The starting design is an 89-residue minibinder that lays its first strand alongside a strand of its target, a bacterial DUF4276 family protein. The structures and outcomes here are all computational, predicted by a model rather than measured in an experiment.

Target sequence: MLRVVSIVEGHGDVEAVPLLLRRIFYDLLGRADVMVLRSIRVPKTKLVKSGELERAVELAARQTQDGDAVLILIDADDDCPAELAPQLLSRATETRADRHIRVVLANKEYEAWFLAAVESIAGHRHLRPDLTPPAAPETIRDAKGWLTQYSRPQTAYRETLDQPALTQIFDLNQARTCPSFDKLCRDMASLFSNS

Starting binder: QSLRERNFERLIMFYVVVSQYMPDVTIVYGADDEDEDEDEEESDGLRIEYDGKEYTMKQFEPYADEFFANTDNPEGKEAYRKLKEELNQ

Predicted structure:
């Protein structure tokens, strides 16, 4: 039984990311030999500091065994995923070489994945019906604001309430048009050596 | 080495045991993380989140004490007893 612990940055992520990982493992990858543990929340500005990433990785590792996995999943924001993710992966792996560590930066934020799959969630959680994805979801700096803009009047995207709810229903295949989501799926598949 | 490191180890030990048996307990950095310079002494900004509220380990300990005193799970009771013994060393 493979255990997976995620380190995340937002309050909505704490609930949403374990739900997402279960959908990826059980539904997308067809794996039942995996247990998704509770997330650990560390704000990105603290997580990237010297010593703080290492402490978060140690906390995650203490909930797992040798050969189990730790996922670091944070928003890219203005960072380049191709530059920041390998740096964090190197530091985390140096801390716990006895764990399978993956780093994914949601580009530019988690909600870009909802934008890519927005047809599958239109009409849910205050979102207007008949939504189509923007041309380049990962170029949108404020994906949360986009969801608010395309919600019913006098409603707003609420991260702690809506992120977990939408995470349970959005179309994973549509979201894979985002390279960052596709990387998440590939990284999770790679934990089983048969991808 | 430092008080910060010792408090981190104590918090990890506590959280790993408690979260294994007590539902809906998570570990987070506090909601007000821009105040890192002010209050890093006890928990290094780490908090236990439970029932929509954030606690230091010291603040949460009475809730854990009550849960493990009332649980029907003998493995949980023994694990928590050992945890408390180790934290008092």
């Amino acid at each position: 039984m493979l255990r997976v612990v995620s380190i995340v940055e937002g309050h909505g992520d704490v609930e949403a990311v374990p739900l997402l990982l279960r959908r990826i493992f059980y539904d997308l990858l067809g794996r039942a030999d995996v247990m998704v543990l509770r997330s650990i929340r560390v704000p990105k500005t603290k997580l990237v500091k010297s010593g703080e990433l290492e402490r978060a990785v140690e906390l995650a590792a203490r909930q797992t065994q040798d050969g189990d996995a730790v996922l670091i999943l944070i928003d890219a924001d203005d960072d380049c995923p191709a530059e920041l993710a390998p740096q964090l992966l190197s530091r985390a792996t140096e801390t716990r070489a006895d764990r399978h560590i993956r780093v994914v930066l949601a580009n530019k934020e988690y909600e870009a994945w909802f934008l890519a799959a927005v047809e599958s969630i239109a009409g849910h959680r205050h979102l207007r019906p008949d939504l189509t994805p923007p041309a380049a979801p990962e170029t949108i700096r404020d994906a949360k604001g986009w969801l608010t803009q395309y919600s019913r009047p006098q409603t707003a995207y609420r991260e702690t309430l809506d992120q977990p709810a939408l995470t349970q229903i959005f179309d994973l295949n549509q979201a894979r048009t985002c390279p960052s989501f596709d990387k998440l799926c590939r990284d999770m598949a790679s934990l089983f050596s048969n991808s | 080495q430092s008080l910060r490191e010792r408090n981190f180890e104590r918090l990890i030990m506590f959280y790993v045991v408690v979260s294994q048996y007590m539902p809906d307990v998570t570990i987070v950095y506090g909601a007000d993380d821009e105040d890192e310079d002010e209050d890093e002494e006890e928990s290094d900004g780490l908090r236990i989140e439970y029932d929509g509220k954030e606690y230091t380990m010291k603040q949460f300990e009475p809730y854990a004490d009550e849960f493990f005193a009332n649980t029907d799970n003998p493995e949980g009771k023994e694990a928590y007893r050992k945890l408390k013994e180790e934290l008092n060393q």

Binder residues I27 and Y29 pair with the backbone of target R41. The binder's first helix rests F8 and I12 against the target helix carrying R55, L59 and R62, while binder R4 and E9 form salt bridges with target E52 and R62.

Each variant makes one substitution in the template, the best design so far.

## I to A at position 27

What happens when I27, a strand residue lying against target I40 and L59, shrinks to alanine? The variant ranks far higher and becomes the template.

A27 keeps the backbone pairing with target R41 and still touches I40, but no longer reaches L59. Binder E54 also gains a salt bridge to target R41. Space here is probably tight, and a methyl group may let the strands settle together more comfortably.

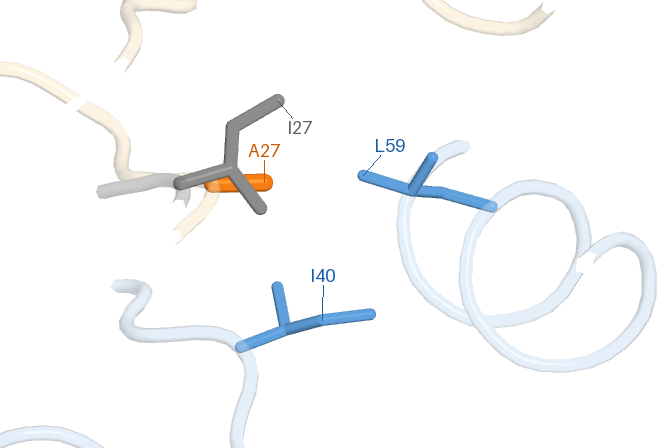
I to A at position 27, with the old side chain gray, the new one orange, and target I40 and L59 blue. Dashes in these pictures mark polar contacts in a single prediction; only those that persist from model to model count as bonds in the text.

## D to G at position 37

Loop residue D37 has no lasting contact with the target, so does a flexible glycine matter here? The ranking hardly moves, and the template stays. G37 finds no partner either. Binder T26 picks up a contact with target V14, to no evident benefit.

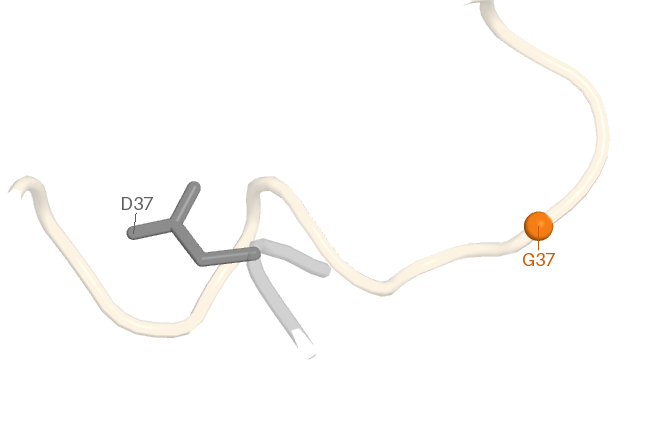
D to G at position 37, with the old binder overlaid on the new pose and no target residue near enough to draw.

## D to F at position 24

D24, in a loop, only grazes target R38. How does phenylalanine fare in its place? By the model, this variant is less likely to bind, so D24 stays.

The ring makes just as little contact with R38, leaving the drop unexplained by contacts. Possibly it is costly to expose a hydrophobic group while removing a negative charge near an arginine.

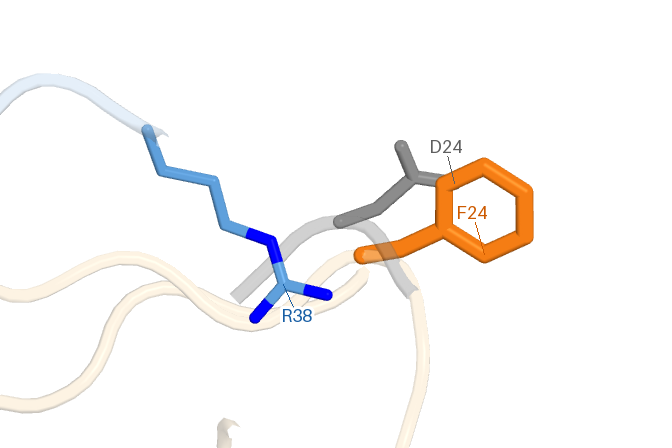
D to F at position 24, beside target R38.

## S to E at position 43

Does a negative charge make a difference at S43, a loop residue with no stable target partner? The variant ranks about level with the template and is not kept. Although longer than serine, glutamate forms no lasting contact either.

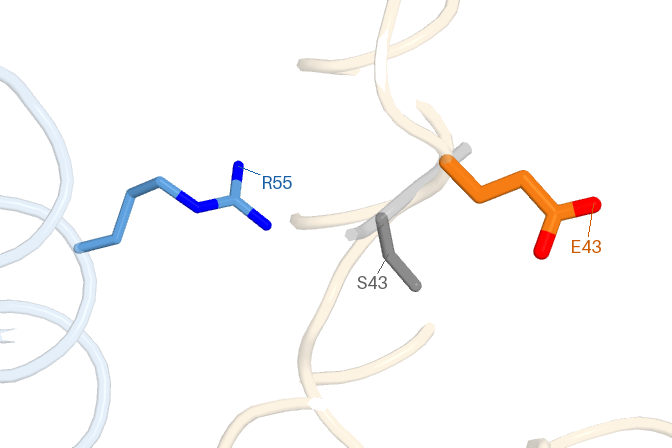
S to E at position 43, shown with target R55.

## Y to I at position 29

Besides pairing with target R41, Y29 leans on target V42 and K46 and hydrogen bonds to E52. What does isoleucine do in this strand position? It ranks far higher, and the template now carries A27 and I29.

The backbone pairing and V42 contact survive. I29 gives up K46 and the hydrogen bond, and instead nestles against target E52 and A56, while binder T26 meets target V14. A compact, branched hydrophobic residue favors strand geometry and probably fits better between the target's strand and helix.

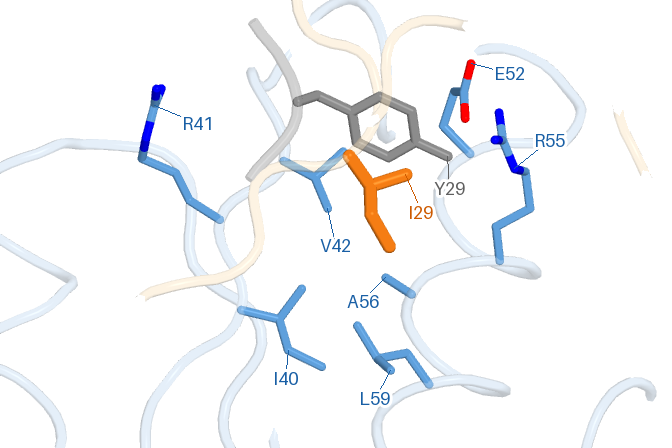
Y to I at position 29, among target I40, R41, V42, E52, R55, A56 and L59.

## I to D at position 29

I29 now touches target V42, E52 and A56. What if it becomes a charged aspartate? The model makes this variant far less likely to bind, and I29 remains.

D29 keeps the backbone pairing and forms a salt bridge with target K46, but loses A56 and sits near the negative E52. Binder Y15, T26 and E49 also lose their respective contacts with target L59, V14 and H11. The new salt bridge apparently cannot pay for the repulsion and lost hydrophobic packing.

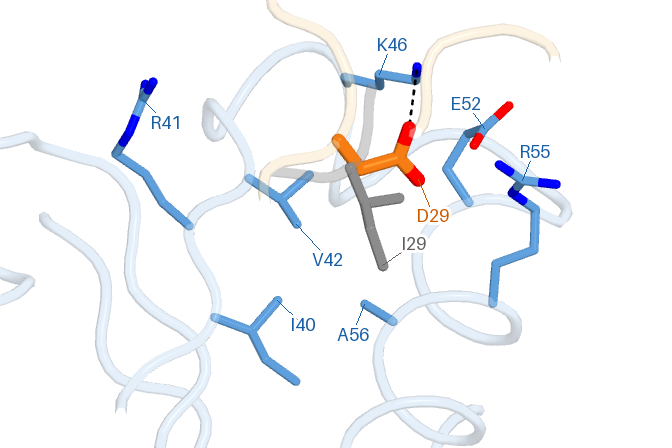
I to D at position 29, with target residues including V42, K46, E52 and A56.

## E to Y at position 49

On the binder's second strand, E49 hydrogen bonds to target H11 and forms a salt bridge with target R41. How does tyrosine compare? The two rank about the same, so E49 stays.

Y49 trades both polar interactions for packing against H11, and binder T26 gains contact with target R38. The gains may roughly offset the losses.

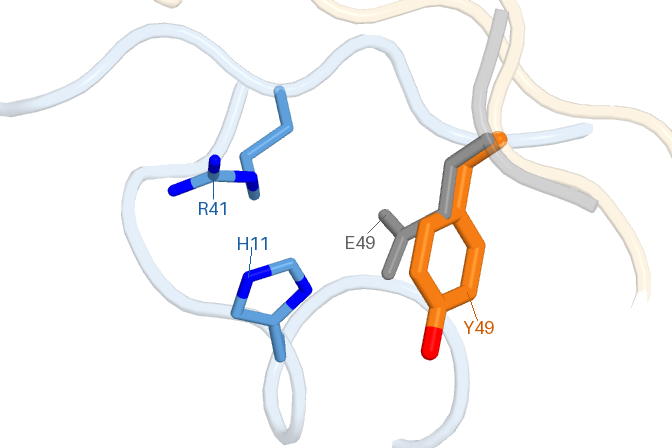
E to Y at position 49, near target H11 and R41.

## A to M at position 27

In the current template, A27's only steady contact is its backbone pairing with target R41. What comes of a long, flexible methionine here? The variant ranks lower and is set aside.

M27 keeps the pairing and reaches target L59, as isoleucine did. That extra contact probably comes at the price of crowding the interface.

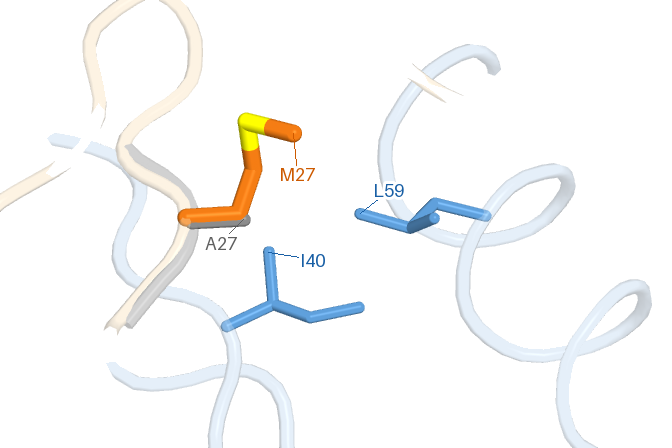
A to M at position 27, with target I40 and L59.

## L to V at position 46

L46, on the second strand, rests against target R55. Does shortening it to valine change the prediction? Not appreciably, and the template keeps leucine. V46 only brushes R55, which suggests that close packing at this spot contributes little.

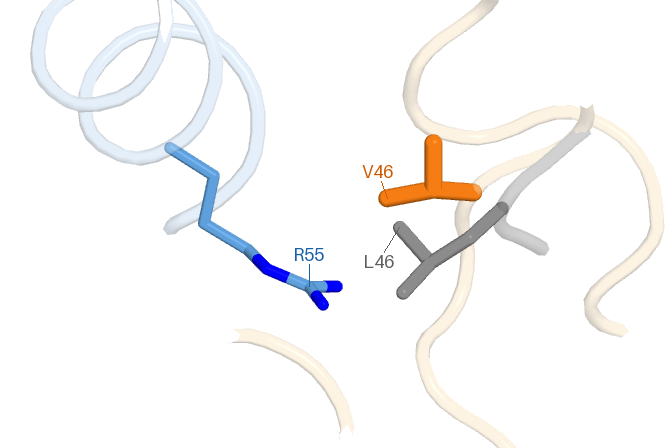
L to V at position 46, next to target R55.

## L to F at position 11

L11 sits in the first helix without a consistent target contact. What does an aromatic ring do there? The variant is more likely to bind, by the model, and F11 joins A27 and I29 in the template.

F11 makes only glancing contact with target L59, too little to explain the gain. The larger ring might improve the binder's own packing just behind the interface.

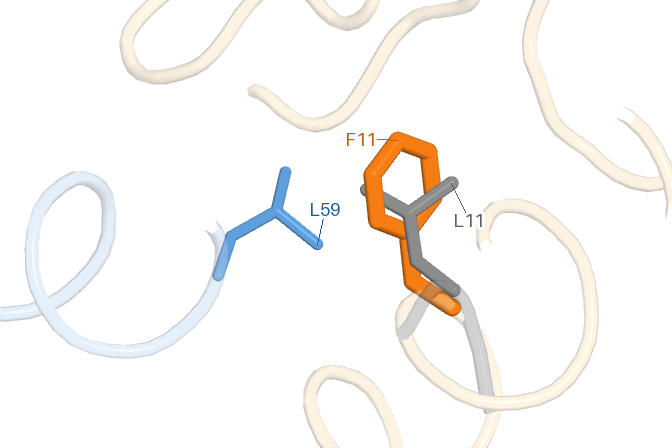
L to F at position 11, near target L59.

## A to L at position 27

With F11 in place, A27 still holds target R41 through its backbone. How does leucine do at this position? It ranks far lower, so alanine stays.

L27 keeps the pairing and presses on target I40 and L59. Binder F8 gains contact with L59, but binder Y15 loses it, and binder R4 stops packing against target R55. Isoleucine, methionine and leucine all trail alanine, which points to a size limit. Methionine's flexibility may explain its milder penalty.

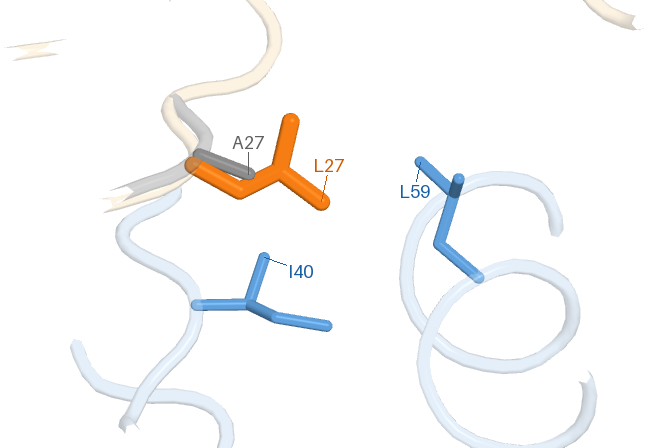
A to L at position 27, with target I40 and L59.

## E to D at position 49

E49 reaches both target H11 and R41. What if the same charge sits on a shorter side chain? The ranking is essentially unchanged, as is the template.

D49 loses the hydrogen bond and salt bridge and scarcely meets H11. Together with the tyrosine result, this suggests that those polar interactions are dispensable, even without new packing to replace them.

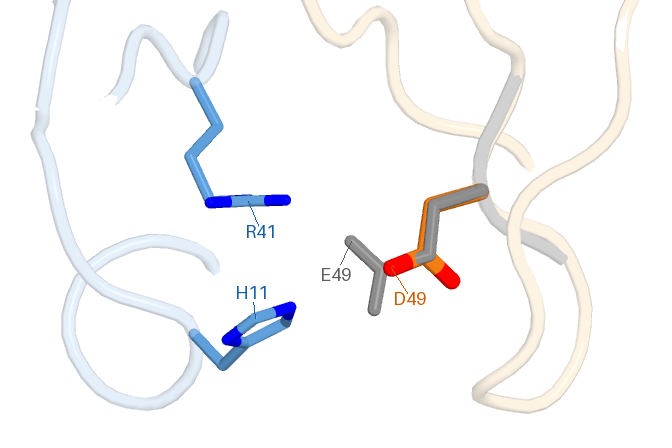
E to D at position 49, near target H11 and R41.

## R to A at position 4

Helix residue R4 forms a salt bridge with target E52 and lies against the similarly charged target R55. What follows from trimming it to alanine? The model finds binding about as likely as before, and R4 is retained.

A4 has no steady hold on the target. Removing an attraction and a repulsion together may leave little net effect.

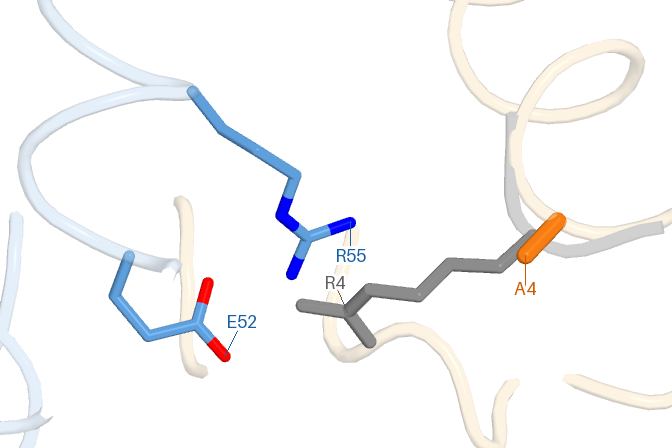
R to A at position 4, with target E52 and R55.

## L to A at position 83

Does alanine matter at L83, a third-helix residue away from the target? This variant ranks alongside the template and is not carried forward. A83 is also out of reach, and although binder R4 loses its packing on target R55, that contact again seems expendable.

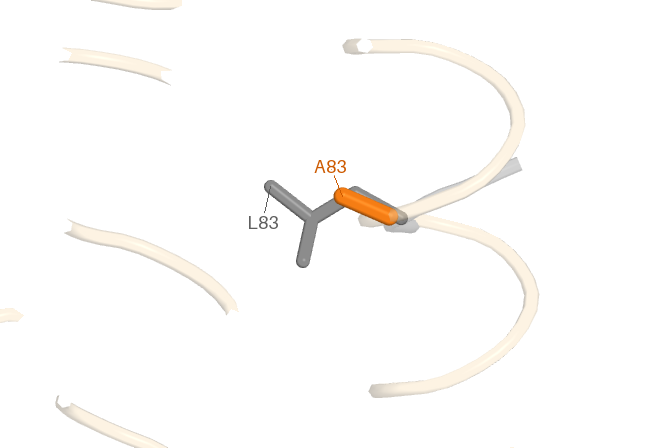
L to A at position 83, with no target residue close enough to show.

## L to E at position 3

L3, near the start of the first helix, makes no sustained contact with the target. What is the effect of glutamate there? The rank holds steady, and leucine stays. E3 does not engage the target either, which probably explains the tolerance for such different chemistry.

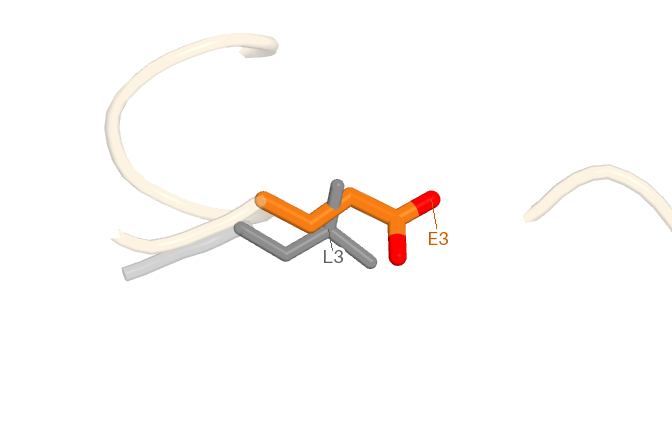
L to E at position 3, with no target residue in drawing range.

## S to D at position 19

S19, in the first helix, has a backbone hydrogen bond to target R38. How does an acidic side chain fare beside that arginine? It ranks about the same, leaving the template as it is.

D19 keeps that bond and adds a salt bridge to R38 and a hydrogen bond to target Q63. These groups interact well with water too, so pairing them may bring little net gain.

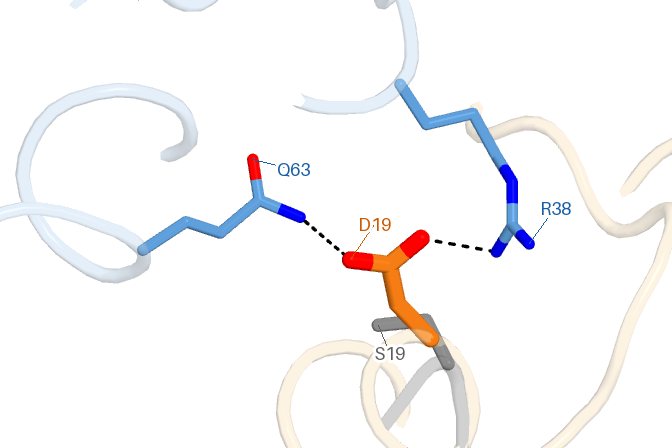
S to D at position 19, beside target R38 and Q63.

## The final design and what the target wants

The best design combines L to F at position 11, I to A at position 27 and Y to I at position 29. It ranks far higher than the start, and its interface is predicted with confidence.

Final binder: QSLRERNFERFIMFYVVVSQYMPDVTAVIGADDEDEDEDEEESDGLRIEYDGKEYTMKQFEPYADEFFANTDNPEGKEAYRKLKEELNQ

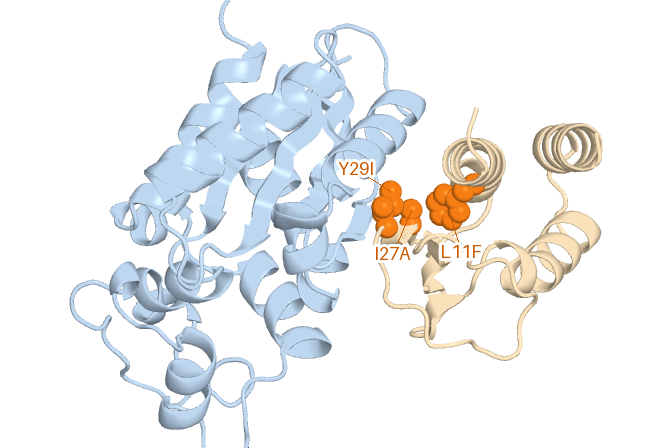
The final complex, with the target pale blue, the binder pale orange and the side chains that differ from the start as orange spheres.

The predictions favor a binder strand that pairs with the backbone of target R41 through positions 27 and 29, each with its own side-chain preference. Position 27 does best with a small alanine. Position 29 does best with a compact hydrophobic isoleucine, which in the final model touches target I40, E52, R55, A56 and L59.

Beside the strand, binder F8, I12 and Y15 cover the target helix around R55, L59 and R62, though these binder positions are never varied. Phenylalanine is favored over leucine at neighboring position 11. Salt bridges from binder positions 4, 19 and 49 can come or go with little predicted effect.

The predictions argue against bulk at position 27, aspartate or tyrosine at position 29, and phenylalanine in place of the loop's D24.